# Designing a minibinder against a DUF192 domain-containing protein

Target, a DUF192 domain-containing protein: MLKTLLLLLAVSFATGCVYDNNIIITGNGAAVTLNNKTIFAKVADSPDEWQKGLMYRESLAENSGMLFVFPEEAERSFWMKNTKIPLDAIFVSANLTVVNVRTMEPCYEDPCRNYESDGLAKYVLEVNKGVAEKNGIATGSKITIGWPQ

Starting minibinder: MSFKEDLKELYELAKEAREKKIEYDGEDDESVGEVYFDENGYLPIIYEDKEDGAYIFAVLTRDDTLEINFFNVKDEEKIVEKAVEFLKKVLE

Structure prediction before any mutation:
Amino acid sequence: MLKTLLLLLAVSFATGCVYDNNIIITGNGAAVTLNNKTIFAKVADSPDEWQKGLMYRESLAENSGMLFVFPEEAERSFWMKNTKIPLDAIFVSANLTVVNVRTMEPCYEDPCRNYESDGLAKYVLEVNKGVAEKNGIATGSKITIGWPQ
Amino acid sequence: MSFKEDLKELYELAKEAREKKIEYDGEDDESVGEVYFDENGYLPIIYEDKEDGAYIFAVLTRDDTLEINFFNVKDEEKIVEKAVEFLKKVLE
């Protein structure tokens, strides 16, 4: 009786469609290209998601990450509280240019170090430690972000 | 199969891949596919159809929910059917 009703009124809000209690088509991912490598990232675009990040994760697939999306460019400060895996943070300006990269280590005990952007960033991509260097990503690198339909 | 049936099959295959702790990373002329086992029970699945430039990024969560993202997809039924075929091959 209840049908999955997909409808076309396009608005920028990422609303997931539920096909079943166990299958969700969310549109809450991004495909981020780092030179010849594509990272498939979950998008964090709300305060609760920014706060949680990749906390408590025991591992992260080589081609996976998290893309933090902020409403505006600003200087960013990230930390690794409750984050168990070492990460690269790739800070990215609104024009999709890498501002800087920070290699970040797990933090289990307060106080945790802050890792800063070197300028204004609108996006931050978190990937496994070493992914940025392996793919030739540094200050001034250009990236692309593919958004789901 | 219908789109709904393919989605449910994709879900069941993802659960099987997690149970079997499958890790796969492969590419041919037509596609790229990746499955990665996470010890916390997450299973990311990436499938790219090179002909259309279309991708699925799906994650089976710890709570047995399959979250699916489509990128550059014009025909969701086609890409899901292909992702099902991909997972069947990986599980053989």

Every structure and outcome here reflects how a prediction model sees the interface, and none comes from a laboratory measurement.

## The binder's sheet, first helix and fifth strand

The first design makes the binder replacements V32->I, G53->K and Y55->A, and predicted affinity increases. Position 55, on strand 4, rests against target F40 as either tyrosine or alanine, so that contact apparently needs no large ring. The other two positions have no steady target contact before or after, and the gain cannot be assigned to any one replacement. All three carry forward into the running best.

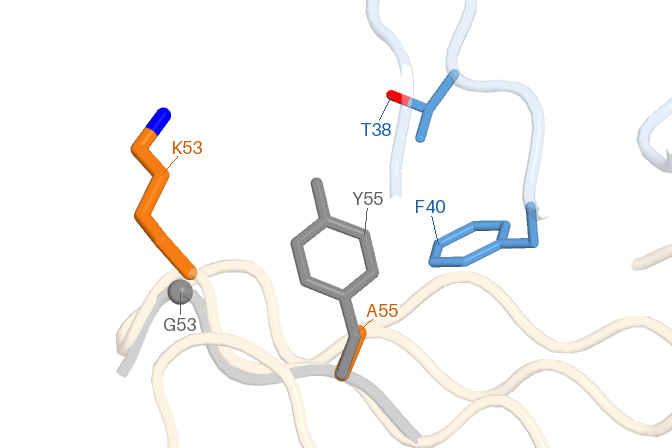
Binder Y55->A and G53->K with target T38 and F40; old side chains are gray, new ones orange and target residues blue. The close-ups each come from a single predicted structure, whose polar contacts are dashed; the text goes by what most predictions agree on, which may be fewer bonds.

With Y11->M alone, predicted affinity decreases sharply. In the running best, this helix 1 tyrosine lies against target N22 and I23; with methionine, the model cannot place the binder confidently. A flexible chain probably substitutes poorly for a flat ring with a polar tip, so Y11 stays.

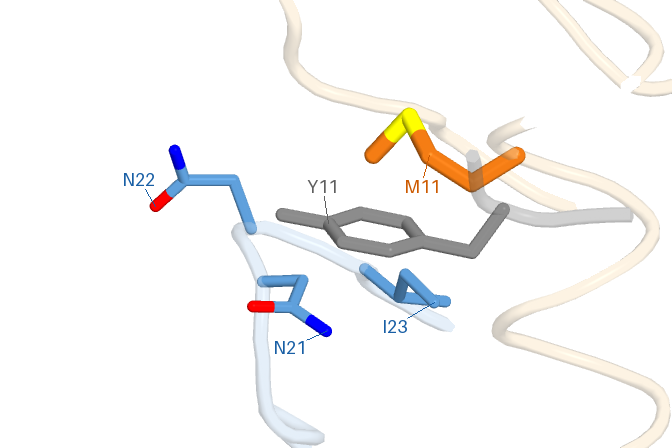
Binder Y11->M with target N21, N22 and I23.

Combining K8->Y, N69->F and F70->Y gives a design predicted to bind far more weakly, with no reliable pose. Binder K8 only grazes the target, but on strand 5, N69 hydrogen-bonds to target N28 and G29, and F70 covers target I25. Phenylalanine cannot make asparagine's side-chain bonds, and tyrosine brings a hydroxyl to a greasy contact; either could matter.

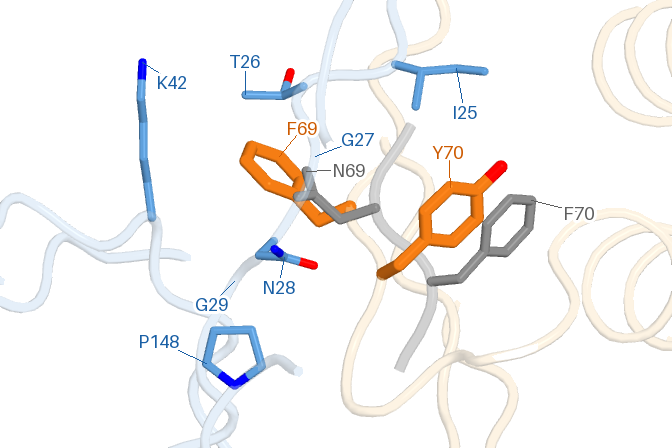
Binder F70->Y and N69->F with target I25 through G29, K42 and P148.

Predicted affinity also falls steeply for F3->W, N69->S and E76->R, again leaving the binding mode uncertain. Tryptophan may crowd the spot where binder F3 meets target Y19 and I25, and serine may be too short to reach N69's partners. Binder E76 has no steady contact to lose. None of the three is kept.

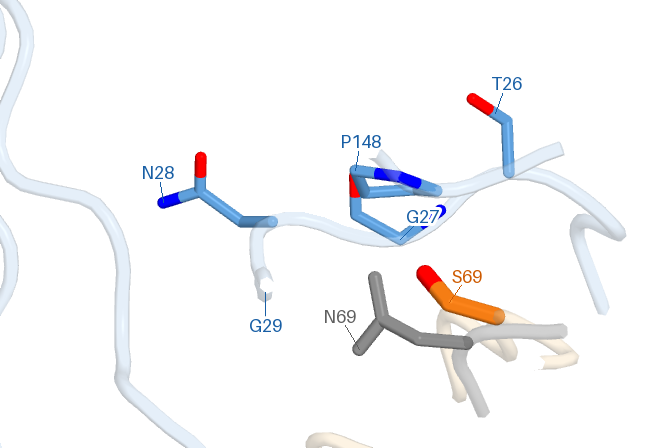
Binder N69->S with target T26 through G29 and P148.

Y36->K, N40->R and E67->I leave predicted affinity about the same. The pose shifts, and binder position 36 gives up its packing on target A61. Position 40 loses a faint contact, while 67 still brushes target I24 and T26. These contacts look dispensable, and the running best stands.

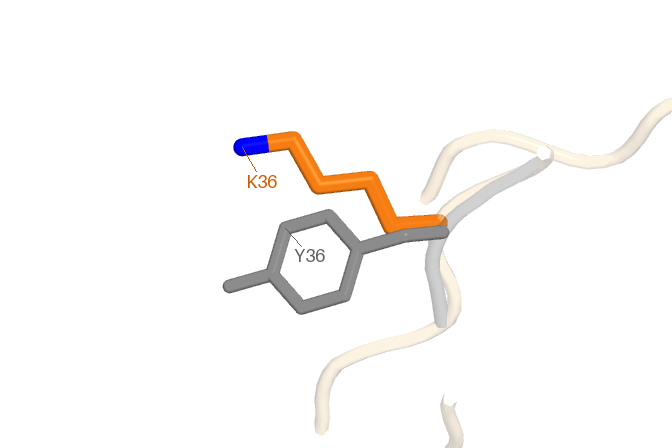
Binder Y36->K, with the old binder laid onto the new pose and no target residue near enough to draw.

The single replacement F71->M is predicted to bind much more weakly. Binder F71, at the end of strand 5, nestles among target G29 to A31, F40 and G146 to P148. Methionine yields no trustworthy pose, which suggests that this site needs a broad, rigid ring as well as hydrophobicity. F71 remains.

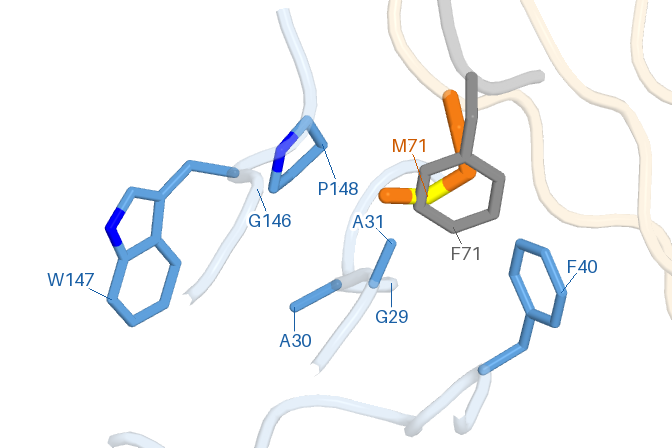
Binder F71->M with target G29 to A31, F40 and G146 to P148.

When Y11->M is joined by N40->H and F57->L, predicted affinity drops heavily and the binder finds no convincing placement. Binder F57 normally lies on target F40 and A41, whereas N40 is peripheral. Since Y11->M does comparable damage alone, this discarded design says little about its companions.

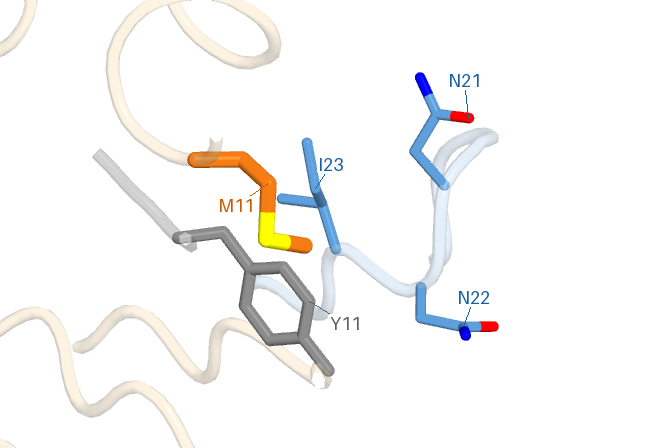
Binder Y11->M, from the three-replacement design, with target N21, N22 and I23.

D38->I, T65->Q and F70->I bring a large decrease in predicted affinity. The binder shifts: I70 merely skims target I25 and loses F70's backbone pairing with target Q149, while Q65 keeps target N22 but lets go of I24. Position 38 remains marginal. Loosening of strand 5 is a plausible cause, and the running best is unchanged.

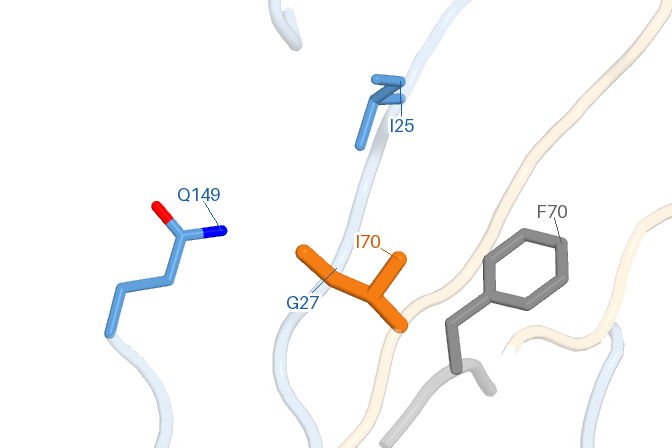
Binder F70->I with target I25, G27 and Q149.

A design carrying F3->H, F57->Y and L66->F is predicted to bind far more weakly, and its pose is unresolved. Histidine and tyrosine add polarity where the binder's phenylalanines meet target Y19, I25 and F40. Binder L66 pairs through its backbone with target N22 and I24, which a bulkier side chain might disturb. These effects cannot be separated, and none is adopted.

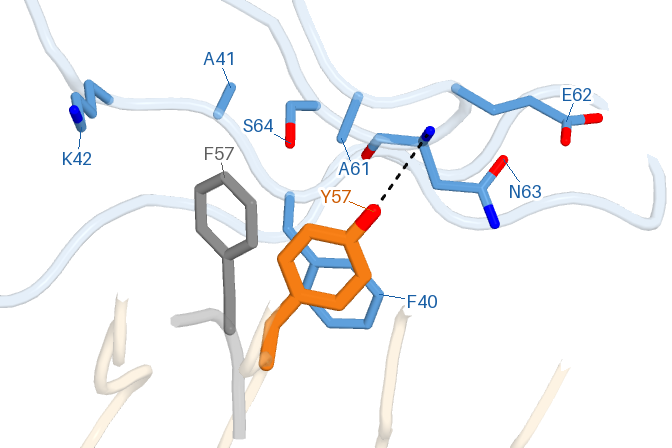
Binder F57->Y with target F40 to K42 and A61 to S64.

## Around target F40 and the interface rim

For E48->K, predicted affinity decreases. The glutamate on binder strand 3 packs against target F40; lysine does not, and binder A55 loses that ring too as the pose moves. New hydrogen bonds from binder D38 and Y42 to target E62 and S59 apparently fail to compensate, so E48 is retained.

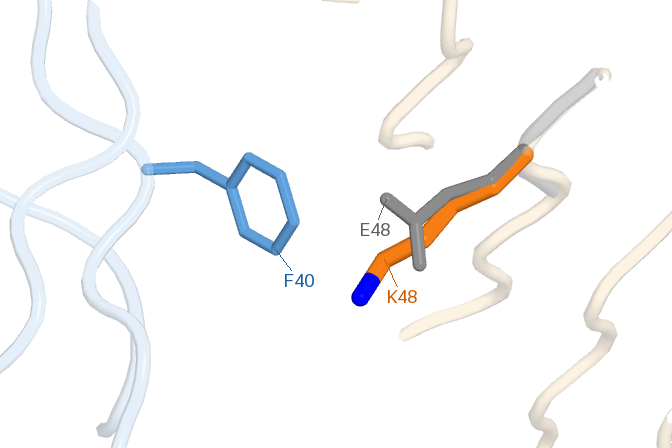
Binder E48->K with target F40, the old binder laid onto the new pose.

Together, A55->S, D64->E and E67->F greatly reduce predicted affinity, and no dependable complex emerges. Serine puts a hydroxyl beside target F40, while phenylalanine adds bulk where binder E67 only brushes target I24, T26, N28 and K42. Binder D64 bonds to target N22 through its backbone, which glutamate could in principle preserve. The cause is unclear, and the design is dropped.

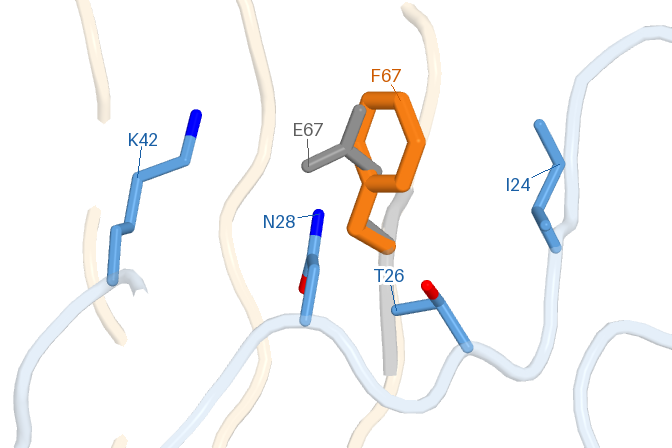
Binder E67->F with target I24, T26, N28 and K42, the variant laid onto the earlier design's pose.

With D25->K, P44->N and D64->G, the binder is predicted to bind more tightly. On strand 1, K25 forms a salt bridge with target E62, where aspartate had no steady partner. Binder position 44 loses a slight touch on target S64, and 64 loses its backbone bond to target N22. The charge pairing may help, but it is not tested alone. This becomes the running best.

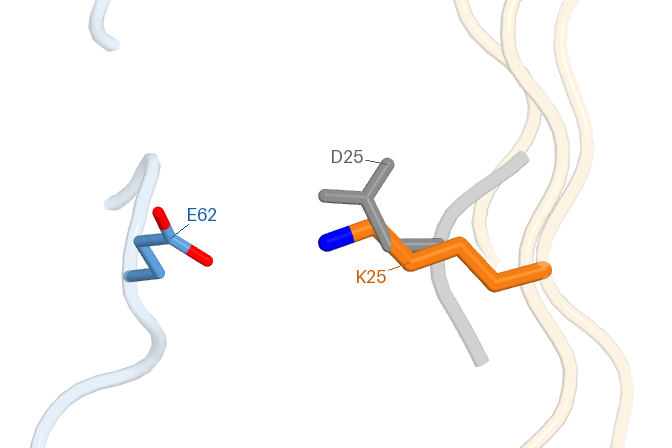
Binder D25->K with target E62.

## Helix 1, strand 5 and the adjoining loop

Predicted affinity decreases greatly with L7->V, A55->S and V73->A, and the model settles on no clear pose. Valine shortens the binder side chain that reaches target Y19 and I23, and serine again adds polarity beside target F40. Binder V73 holds target N28 through its backbone. Lost hydrophobic packing is a reasonable guess, and all three are set aside.

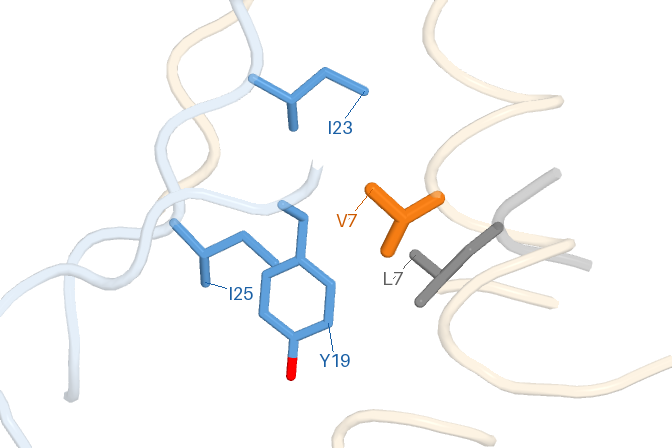
Binder L7->V with target Y19, I23 and I25.

On its own, L7->Y is predicted to bind more weakly. Tyrosine keeps target I23 but trades Y19 for I25, while binder F3 loses I25 and the K25 salt bridge disappears. The larger ring seems to displace its neighbour on the helix, so leucine stays.

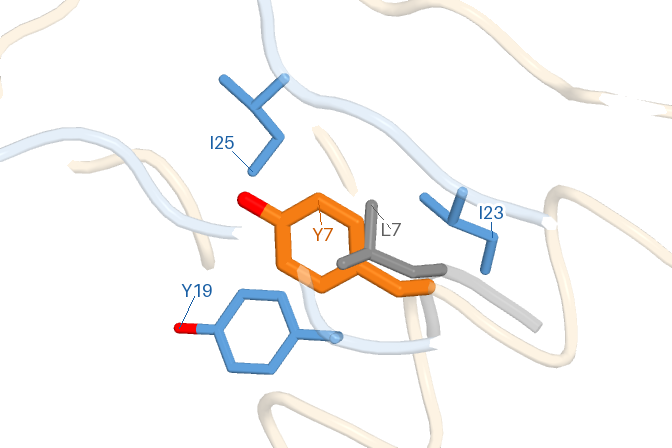
Binder L7->Y with target Y19, I23 and I25.

N69->E increases predicted affinity. In the running best, the asparagine hydrogen-bonds to target T26; glutamate instead lies against target G27 and K42, forming a salt bridge with the lysine. Its reach and negative charge, which the earlier phenylalanine and serine lack, probably suit this spot. Binder K74 also gains target Q149, although K25 loses its bridge to target E62. E69 joins the running best.

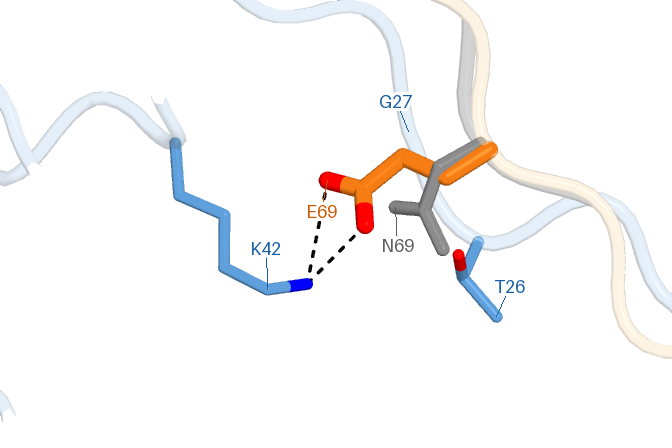
Binder N69->E with target T26, G27 and K42.

The combination F57->L, D63->S and N72->Q is predicted to bind much more weakly. Leucine loses target F40, and binder position 63 stays out of contact. In the loop after strand 5, Q72 keeps its backbone bonds but not N72's bond to target W147. Binder K74 also releases target W147 and Q149, and F71 loses target K42. The damage may be cumulative, and nothing carries forward.

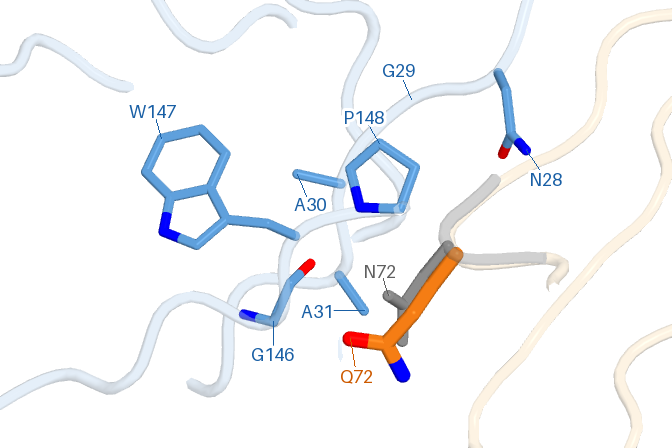
Binder N72->Q with target N28 to A31 and G146 to P148.

F3->L, T65->Q and N72->E lower predicted affinity steeply. Binder L3 leaves target I25 and scarcely reaches Y19, while Q65 trades target I24 for N21 and N22. E72 preserves the asparagine's contacts, yet binder K74 and F71 again lose target W147 and K42, respectively. Both thinner hydrophobic packing and a disturbed loop could contribute. The running best holds.

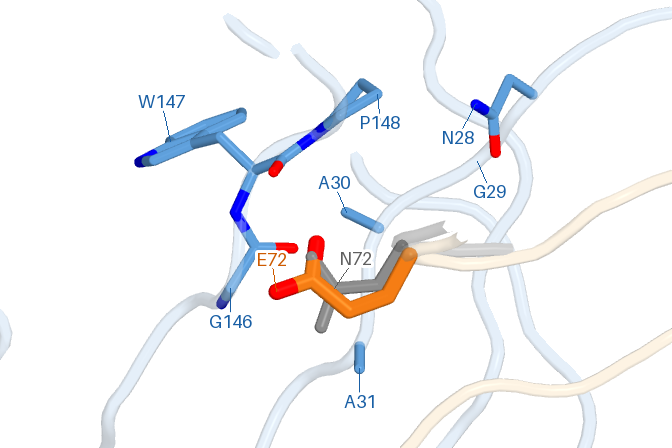
Binder N72->E with target N28 to A31 and G146 to P148.

Predicted affinity is essentially unchanged by D6->L, K8->E and I46->F. Binder position 6 makes no steady contact, and E8 puts a like charge near target D20. On strand 3, F46 picks up target F40 as binder F57 loses it, and K74 leaves target Q149. Gains and losses may cancel, and the replacements are not kept.

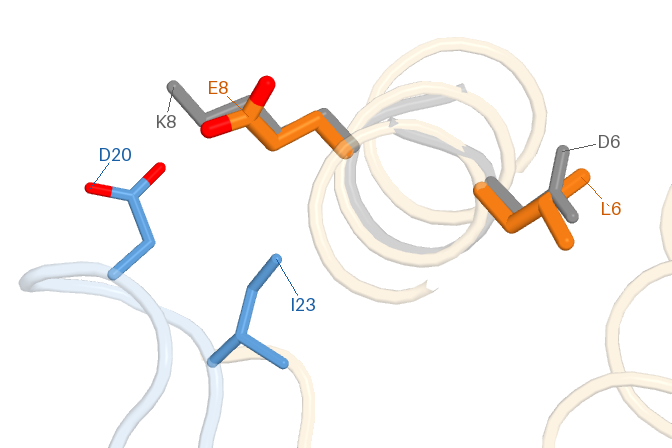
Binder K8->E and D6->L with target D20 and I23.

## What this target wants

The best design overall carries D25->K, V32->I, P44->N, G53->K, Y55->A, D64->G and N69->E. It is predicted to bind far more tightly than the start, with a confidently modelled interface.

Final sequence: MSFKEDLKELYELAKEAREKKIEYKGEDDESIGEVYFDENGYLNIIYEDKEDKAAIFAVLTRDGTLEIEFFNVKDEEKIVEKAVEFLKKVLE

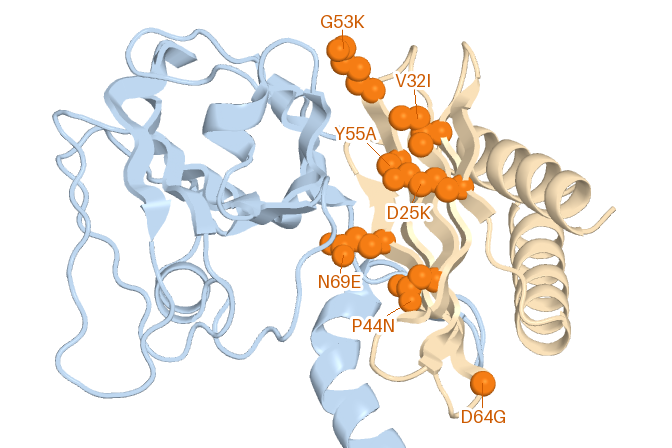
The whole final complex, with the target pale blue, the binder pale orange and side chains that differ from the start as orange spheres.

The predictions favor a binder strand that pairs backbone to backbone with the target between N22 and G29, through binder L66, I68, F70 and N72. Along it, they favor phenylalanine at 71 and glutamate at 69, facing target K42, both supported by single replacements. Keeping T65 on target I24, F70 on I25 and N72 near W147 also looks wise, though that evidence comes from combined changes.

On helix 1, the model prefers F3, L7 and Y11 against target Y19, N22, I23 and I25: a medium-sized aliphatic residue between two rings. Around target F40, it favors binder E48, a small nonpolar A55 and F57, although the last contact can be lost without predicted cost when F46 takes over.

The clearest things to avoid are methionine in place of the rings at 11 or 71, tyrosine at 7 and lysine at 48. Serine at 55, leucine at 57 and glutamine at 65 are suspect, but appear only alongside other replacements.